# Antibody variants against an ABM domain-containing protein

The target, an ABM domain-containing protein from Bacteroidota: MEKFILIIKFETEEKNKDRFLQELINLFHQLYKNEENFVKASIHQNEHNKNEILVYEVWKNISFEDFITIQLKKQYALEWEKLLVEMDIKREPKVYSTLANFNS

The starting antibody Fv, numbered sequentially along each chain: VH: QVQLVQSGAEVKKPGSSVKVSCKASGGLFSINAIHWVRQAPGQGLEWMGGILAAFNLTDYNQRFKGRVTITADESTSTAYMELSSLRSEDTAVYYCAREAEDYEMGKAFEYWGQGTLVTVSS VL: DIVMTQTPLSLSVTPGQPASISCRSSQSLLNKDGNNGLHWYLQKPGQSPQLLIYFASKRLSGVPDRFSGSGSGTDFTLKISRVEAEDVGVYYCMQTLQAPITFGQGTKLEIK

Computed backbone of the complex, before any changes:
């Protein structure tokens, strides 16, 4: 059973942050409802730079290569890319494998 | 409509480096991989490598053994290929190409730049 | 590396006659989704390559229906039912099943 983690840092601006967050939340609602390989996500704000948004998301039962070739090219992803370009939002995604989990 | 425009022809001396640019317009630059393919005079096509800009993820043909560096600038929708330690046999037309946007077309290269002639001579 | 072998390397065809180009891979190009990662390109004289056929048999929109692709696994064929003057150039097969991406040697088509 394949799992991977995406961690994405977004650089927003004061003028577009509220719209960006609204669209990002809408995207995850769509993923949660429609995409069986999507597990969960959380959205975080840098306490020392309120325009920096960090996203943590979990995907299952799909390899990262298949994610790139299939998921990134689905309609929801194409619409998201168009929005990022329109808003001139820069991002830095990184992919991870989980080595251990600890719960409290 | 997707269009790829490459930088102009270059003449280089052996041992030097060349950096070719490929500016994309139309379409979604960051999530469609850009590939580099070269063609020596009168010869066939040879894949050099590619990049997926969104993840800064590169893949290289081992035949070039680290002489090739592929980068992308999302803000300008431009990919770059740098070939170092040039030899006379590196004389070729260098093409950039982009994968199709429709995932049902697999990794077919649907769009091609006009090509950039690099001549390496003493 | 997957080796792609094209035959013939050169064709000379009378206008209106059919042409057939073979591409053989050193290993199966069939992926887990049932598609063959094989594509056909035409490079007309002085031009960049242009995509004709993707996934072995699917014609790109705008490509004339006289072009057809067939085959699976390791053996693939591009056919032109009636060759026209504009079909002159070099035809390449390309595999994208695995890196490094590799091309056949090319088949030069000429009108006689």
């Amino acid at each position: 059973m394949e799992k991977f983690i995406l961690i994405i840092k977004f650089e927003t601006e004061e003028k577009n942050k509220d719209r960006f967050l609204q669209e990002l939340i809408n995207l995850f609602h769509q993923l949660y409802k429609n995409e069986e390989n999507f597990v969960k996500a959380s959205i975080h704000q840098n306490e020392h730079n309120k325009n920096e948004i960090l996203v943590y998301e979990v995907w299952k039962n799909i390899s990262f290569e298949d994610f790139i070739t299939i998921q990134l090219k689905k309609q929801y992803a194409l619409e998201w890319e168009k929005l990022l370009v329109e808003m001139d939002i820069k991002r830095e995604p990184k992919v991870y494998s989980t080595l251990a989990n600890f719960n409290s | 409509q997707v269009q790829l425009v490459q930088s102009g022809a270059e003449v280089k001396k052996p041992g030097s480096s060349v950096k070719v640019s490929c500016k994309a317009s139309g379409g979604l630059f960051s999530i469609n991989a850009i590939h580099w393919v070269r063609q020596a005079p009168g010869q066939g096509l040879e894949w050099m490598g590619g990049i997926l800009a969104a993840f800064n993820l590169t893949d290289y043909n081992q035949r070039f053994k680290g002489r090739v560096t592929i980068t992308a600038d999302e803000s300008t929708s431009t990919a770059y290929m740098e070939l170092s330690s040039l030899r006379s046999e590196d004389t070729a037309v260098y093409y950039c190409a982009r994968e199709a946007e429709d995932y049902e077309m697999g990794k077919a290269f649907e769009y091609w730049g006009q090509g950039t002639l690099v001549t390496v001579s003493s | 590396d997957i080796v792609m072998t094209q035959t013939p390397l050169s064709l000379s065809v009378t206008p209106g006659q059919p042409a057939s180009i073979s591409c053989r891979s050193s290993q199966s190009l069939l992926n887990k989704d049932g598609n063959n990662g094989l594509h056909w390109y035409l490079q007309k004289p002085g031009q960049s390559p242009q995509l004709l056929i993707y996934f072995a048999s699917k014609r790109l929109s705008g490509v004339p229906d006289r072009f057809s692709g067939s085959g699976s696994g390791t053996d693939f064929t591009l056919k032109i039912s009636r060759v026209e003057a504009e079909d002159v150039g070099v035809y390449y097969c390309m595999q994208t099943l695995q890196a490094p991406i590799t091309f056949g040697q090319g088949t030069k088509l000429e009108i006689k």

All structures and effects on binding here are computed, not measured, and reflect how a structure prediction model judges the interface.

## 1. What does VH Leu28→Met/Phe55→Met do?

VH Leu28, in CDR-H1, lies against target helix residues Leu78, Glu81 and Lys82, while VH Phe55, in CDR-H2, meets target Leu6, Phe64, Leu72 and Pro93. The variant ranks worse than the starting design, which remains the parent sequence, the best so far and the base for the next trial.

VH Met28 loses target Leu78, and VH Met55 loses target Leu6 and Leu72. Elsewhere, the salt bridge from VH Glu99 to target Lys73 disappears, though VH Ile31 reaches target Leu78 and VH Lys107 pairs with target Glu65. Thinner hydrophobic packing is a likely cause, but neither mutation is isolated.

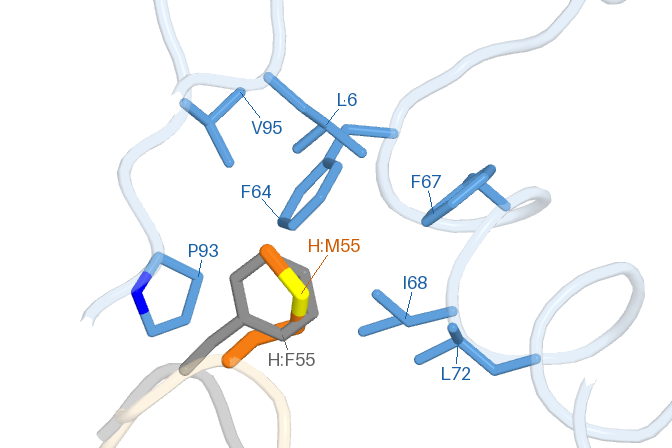
VH Phe55→Met, with the old side chain gray, the new one orange, and target residues including Leu6, Phe64, Leu72 and Pro93 blue. In every panel, a dashed line is a polar contact in that particular model; the text goes by what most predictions agree on, which may be fewer bonds.

## 2. How does VH Phe55→Gly/Glu99→Leu fare?

VH Phe55 occupies the hydrophobic patch around target Phe64, and VH Glu99, in CDR-H3, forms a salt bridge with target Lys73. The predicted effect is strongly negative. The antibody cannot be placed reliably, so its new contacts are unknown. Losing the ring, the charge pair or both could be responsible.

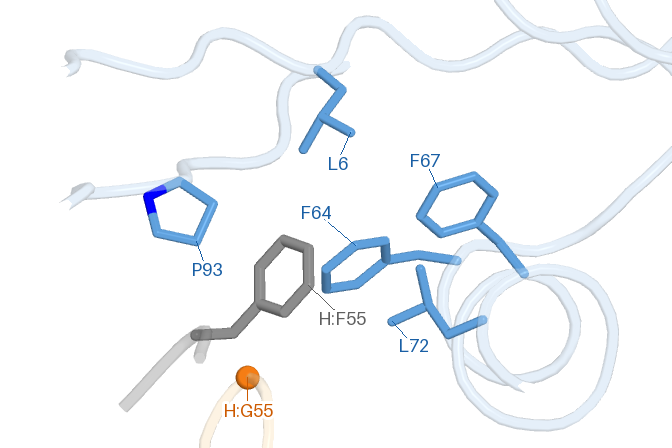
VH Phe55→Gly beside target Leu6, Phe64, Leu72 and Pro93.

## 3. What follows from VL Lys32→Asn?

VL Lys32, in CDR-L1, makes a salt bridge with target Asp66. The ranking is essentially unchanged, and the parent sequence keeps lysine. Asparagine finds no lasting contact, which suggests that this bridge adds little, as is common for charge pairs exposed to water.

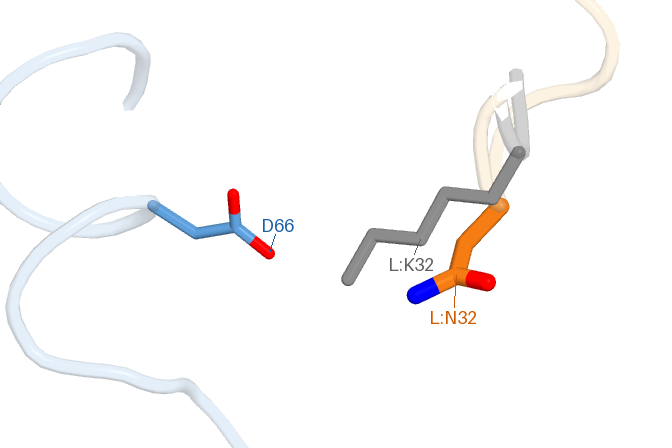
VL Lys32→Asn near target Asp66.

## 4. What happens with VH Leu28→Lys/Phe55→Val?

VH Leu28 rests on target Leu78, Glu81 and Lys82, and VH Phe55 on the target's hydrophobic patch. This variant ranks far lower and yields no dependable bound structure. Valine may be too short to replace the ring, although the new charge at VH position 28 could also contribute.

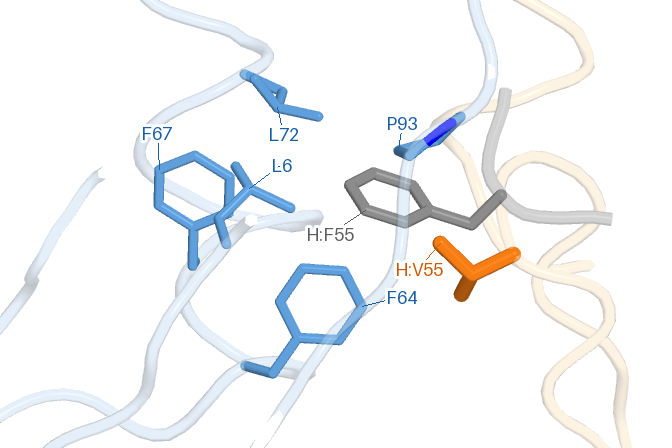
VH Phe55→Val with target Leu6, Phe64, Leu72 and Pro93.

## 5. Where does VH Asn32→Glu/Leu52→Asp rank?

VH Asn32, in CDR-H1, only grazes target Lys73, while VH Leu52, in CDR-H2, sits against target Ile68. The pair ranks lower than the parent sequence.

VH Glu32 finds no stable partner, and VH Asp52 stays against target Ile68. VH Ile31 gains contact with target Lys73, but VH Phe55 loses target Leu72. A carboxylate pressed against a hydrophobic side chain probably sheds water without compensation, though either mutation could account for the drop.

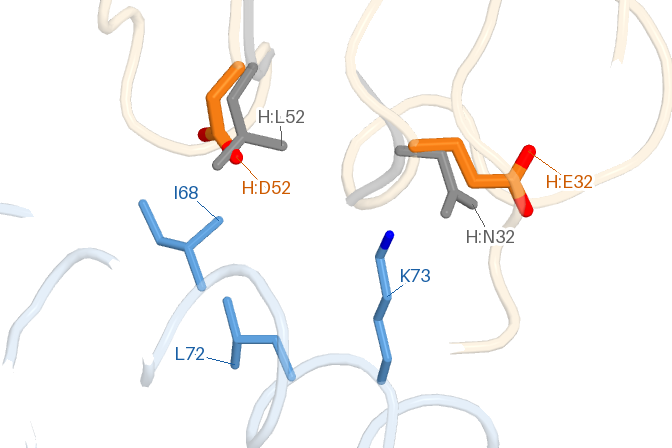
VH Asn32→Glu/Leu52→Asp with target Ile68, Leu72 and Lys73.

## 6. What is the effect of VH Leu52→Val/Glu101→Asp?

VH Leu52 contacts target Ile68, and VH Glu101, in CDR-H3, brushes target Lys73. The predicted effect is neutral, and neither mutation is kept. Both shorter side chains reproduce the old contacts, so preserving their chemistry seems enough to maintain the interface.

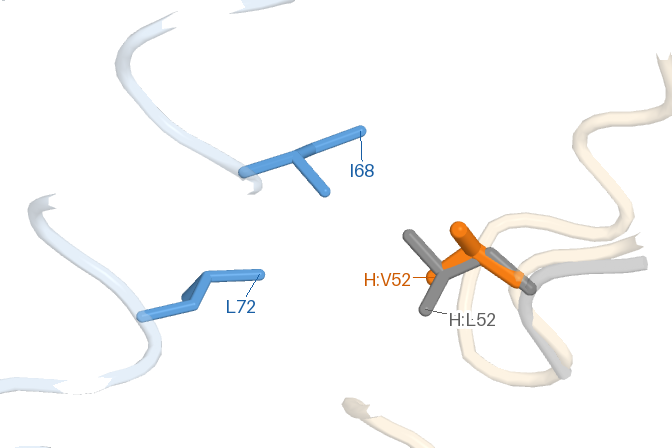
VH Leu52→Val beside target Ile68 and Leu72.

## 7. How does VH Leu57→Tyr compare?

VH Leu57, in CDR-H2, leans on target Phe64. The variant ranks about level with the parent sequence, which stays as it is. Tyrosine keeps that contact and also reaches target Ile68, so a wider footprint does not necessarily raise the ranking.

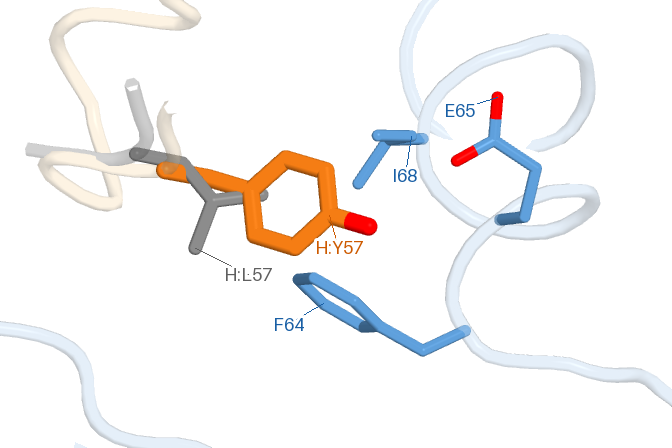
VH Leu57→Tyr with target Phe64, Glu65 and Ile68.

## 8. What does VH Tyr103→Asp do?

VH Tyr103, in CDR-H3, lies against target Lys73. The mutation is expected to reduce affinity sharply, and no trustworthy binding arrangement emerges. Although aspartate complements lysine's charge, it lacks a broad ring to cover the lysine's long aliphatic stem, and that surface may be what matters here.

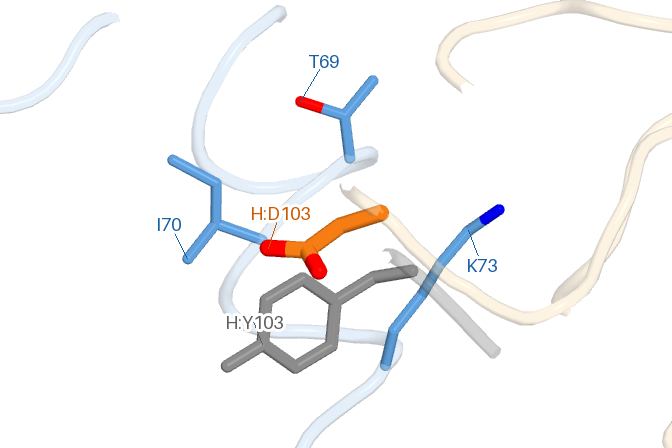
VH Tyr103→Asp near target Thr69, Ile70 and Lys73.

## 9. What comes of VH Ala100→Gly?

VH Ala100, in CDR-H3, makes a backbone hydrogen bond to target Lys73. The ranking hardly moves, and alanine stays. Glycine forms the same bond, presumably because it does not depend on the methyl group.

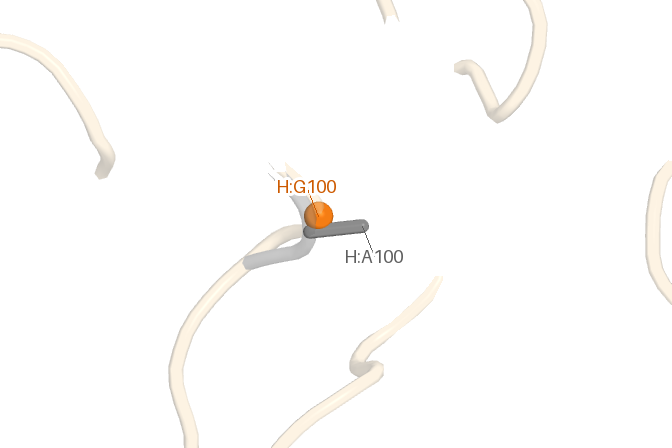
VH Ala100→Gly, with no target residue near enough to be drawn.

## 10. How does VH Phe55→Glu fare?

VH Phe55 nestles among target Leu6, Phe64, Leu72 and Pro93. With glutamate there, the design ranks far worse. Its position on the target becomes uncertain, probably because a charged side chain is a poor match for this nonpolar surface. Here a single mutation isolates the sensitivity of VH position 55.

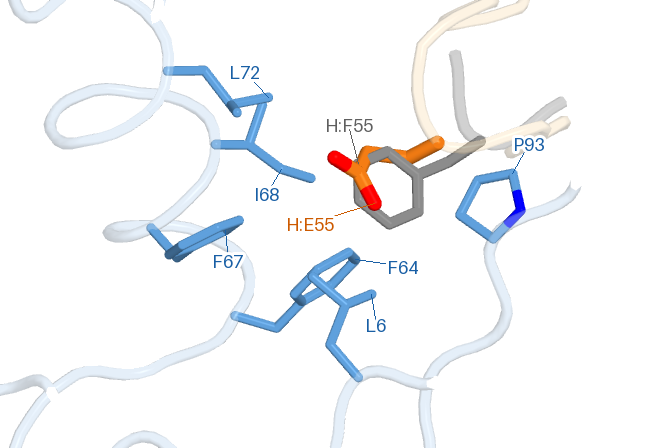
VH Phe55→Glu among target Leu6, Phe64, Leu72 and Pro93.

## 11. What happens with VH Leu28→His?

VH Leu28 touches target Leu78, Glu81 and Lys82. Little change in affinity is predicted, and the mutation is not carried forward. Histidine retains only target Leu78, while VH Lys107 gains a salt bridge to target Glu65. The changes may offset each other, or the lost packing may simply matter little.

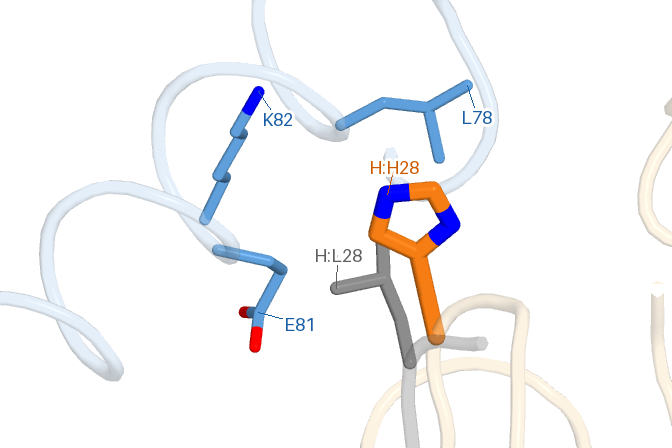
VH Leu28→His beside target Leu78, Glu81 and Lys82.

## 12. Where does VH Asn32→Asp/Leu52→Trp rank?

VH Asn32 has only a glancing contact with target Lys73, and VH Leu52 meets target Ile68. The variant ranks much lower, with a complex too uncertain to interpret. Tryptophan may crowd a space that accepts leucine or valine, but the acid at VH position 32 cannot be ruled out as a cause.

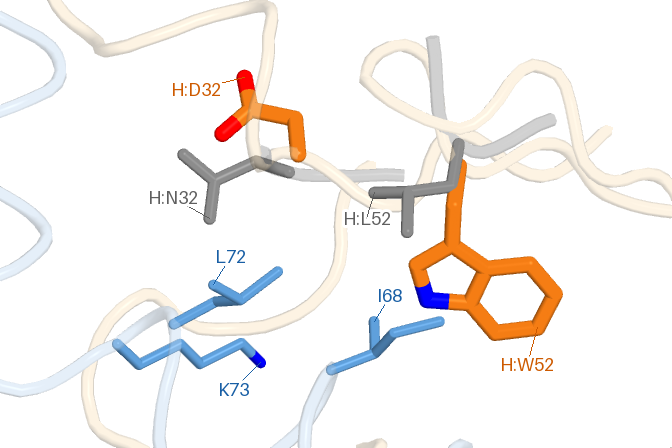
VH Asn32→Asp/Leu52→Trp with target Ile68, Leu72 and Lys73.

## 13. What is the effect of VH Phe55→Trp?

The ring of VH Phe55 contacts target Leu6, Phe64, Leu72 and Pro93. The predicted effect of enlarging it is negative. Tryptophan adds target Ile68 and Lys94 and gives up target Leu72. The contacts alone do not explain the decline, though the bulkier indole may fit the patch less snugly.

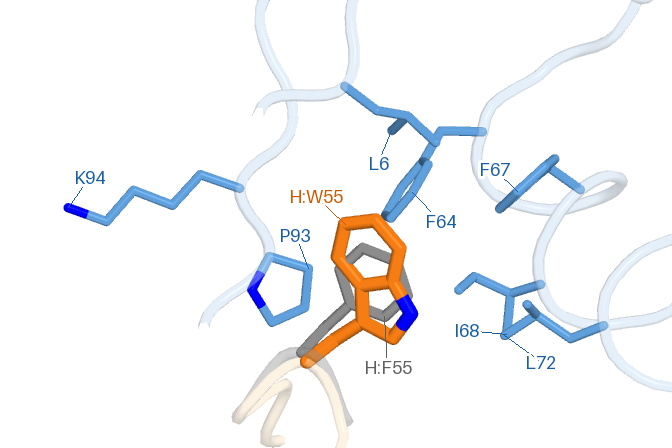
VH Phe55→Trp with target Leu6, Phe64, Ile68, Leu72, Pro93 and Lys94.

## 14. What follows from VH Leu57→Tyr/VL Asp33→Tyr?

VH Leu57 rests on target Phe64, whereas VL Asp33, in CDR-L1, has no consistent partner on the target. The combination ranks better and becomes the parent sequence.

VL Tyr33 hydrogen-bonds to target Asp66 and lies against both it and target Ile70. VH Tyr57 covers target Phe64 and Ile68 and hydrogen-bonds to target Glu65. Elsewhere, VH Ile31 reaches target Leu78, VH Tyr103 reaches target Lys74, and VH Lys107 pairs with target Glu65.

Since VH Leu57→Tyr alone is neutral in trial 7, the gain appears to need VL Tyr33, acting alone or with VH Tyr57. It plausibly helps by replacing an acid near the acidic target Asp66 with a side chain that can both pack and donate a hydrogen bond.

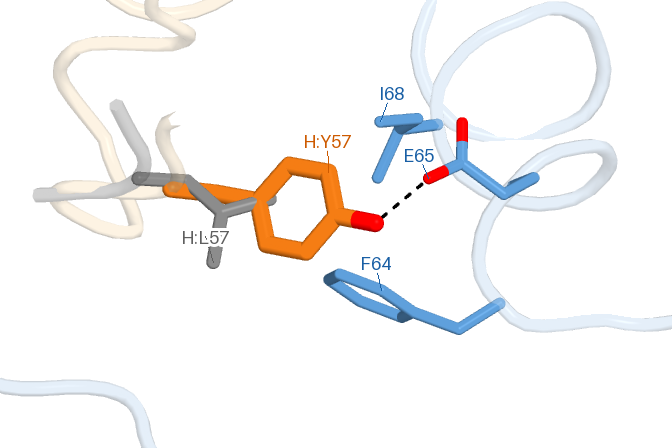
VH Leu57→Tyr beside target Phe64, Glu65 and Ile68.

## 15. How does VH Leu28→Val compare?

In the new parent sequence, VH Leu28 still meets target Leu78, Glu81 and Lys82. Valine is expected to enhance affinity and is carried forward.

It keeps target Leu78 and Lys82, while target Glu81 now takes a hydrogen bond from VH Ser30. The compact, branched side chain may let CDR-H1 settle more comfortably against the helix.

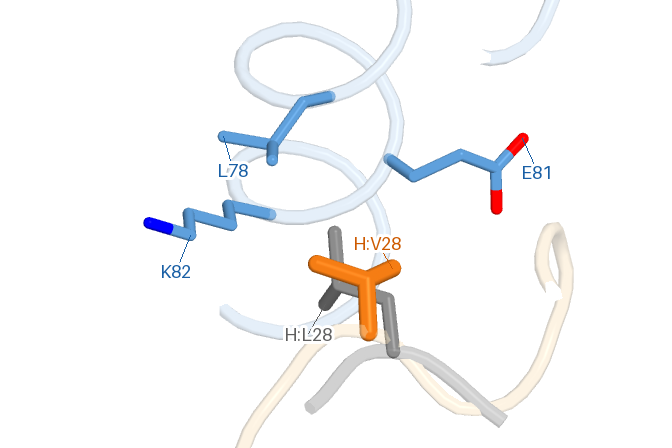
VH Leu28→Val with target Leu78, Glu81 and Lys82.

## 16. What comes of VH Asp102→Ser?

VH Asp102, in CDR-H3, makes no persistent contact with the target. The variant ranks about the same, so aspartate remains. Serine only skims target Lys73, which suggests a peripheral position.

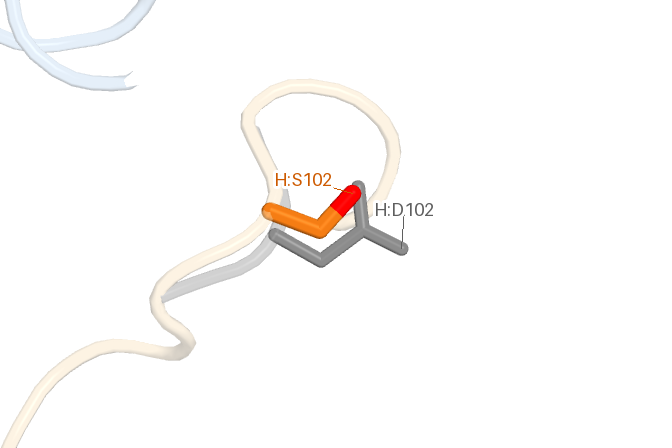
VH Asp102→Ser, with no target residue close enough to appear.

## 17. What does VH Asn32→Ile do?

VH Asn32 is only just in reach of target Lys73. The isoleucine variant ranks higher and becomes the parent sequence.

VH Ile32 sits against target Lys73, and VH Ile31 gains target Ala77. VH Val28 trades target Leu78 for Glu81, the VH Ser30 hydrogen bond disappears, and VH Phe55 loses target Leu72. Nonpolar packing along the lysine's stem probably outweighs these losses. That reading fits the lower ranks with glutamate or aspartate here, though both come with a mutation of VH Leu52.

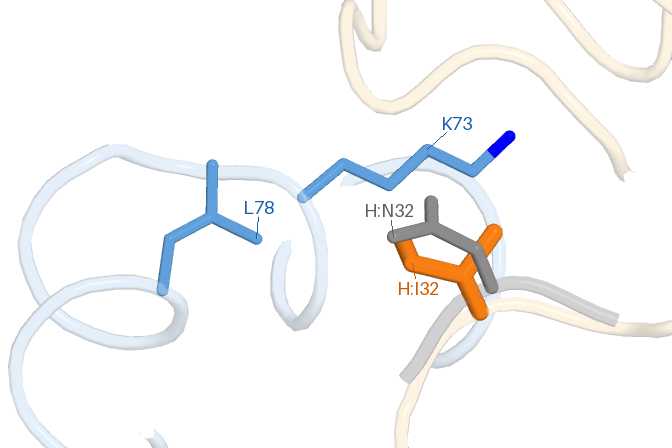
VH Asn32→Ile near target Lys73 and Leu78.

## The best design and what the target favors

The best design carries VH Leu28→Val/Asn32→Ile/Leu57→Tyr and VL Asp33→Tyr. It ranks far better than the starting design, and its interface is predicted with confidence.

Its sequence: VH: QVQLVQSGAEVKKPGSSVKVSCKASGGVFSIIAIHWVRQAPGQGLEWMGGILAAFNYTDYNQRFKGRVTITADESTSTAYMELSSLRSEDTAVYYCAREAEDYEMGKAFEYWGQGTLVTVSS VL: DIVMTQTPLSLSVTPGQPASISCRSSQSLLNKYGNNGLHWYLQKPGQSPQLLIYFASKRLSGVPDRFSGSGSGTDFTLKISRVEAEDVGVYYCMQTLQAPITFGQGTKLEIK

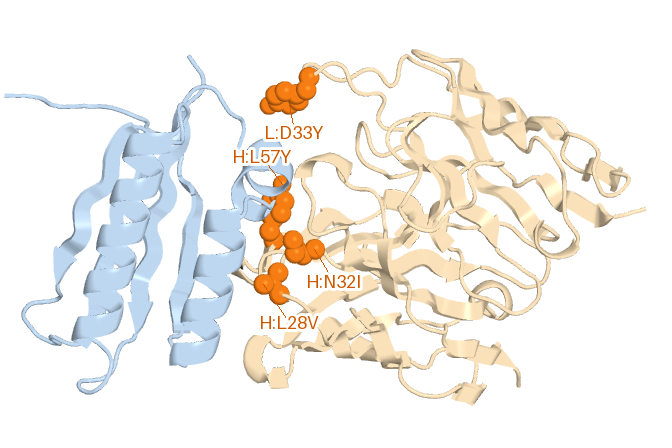
The whole final complex, with the target pale blue, the antibody pale orange, and side chains that differ from the start as orange spheres.

At the patch formed by target Leu6, Phe64 and Pro93, the predictions favor VH Phe55 over every replacement tried. Next to it, target Ile68 suits a modest aliphatic residue, leucine or valine, at VH position 52.

Around target Lys73, they favor packing from the aromatic VH Tyr103 and the nonpolar VH Ile32. The modelled interface also holds this lysine through a salt bridge from VH Glu99, never tested alone, and backbone hydrogen bonds from VH Ala100 and Gly106.

Along the target helix from Ala77 to Lys82, the preference is for a compact VH Val28 alongside VH Ile31. Across target Phe64 to Ile70, it is for side chains that both pack and hydrogen-bond, namely VL Tyr33 in the company of VH Tyr57.

The predictions argue against an acid at VH position 55 or 103 and against tryptophan at VH position 55. Less directly, paired mutations warn against small residues at VH position 55, acids at VH position 32, and acidic or very bulky residues at VH position 52. Overall, they favor well-fitted nonpolar and aromatic side chains, even beside the target's charged residues.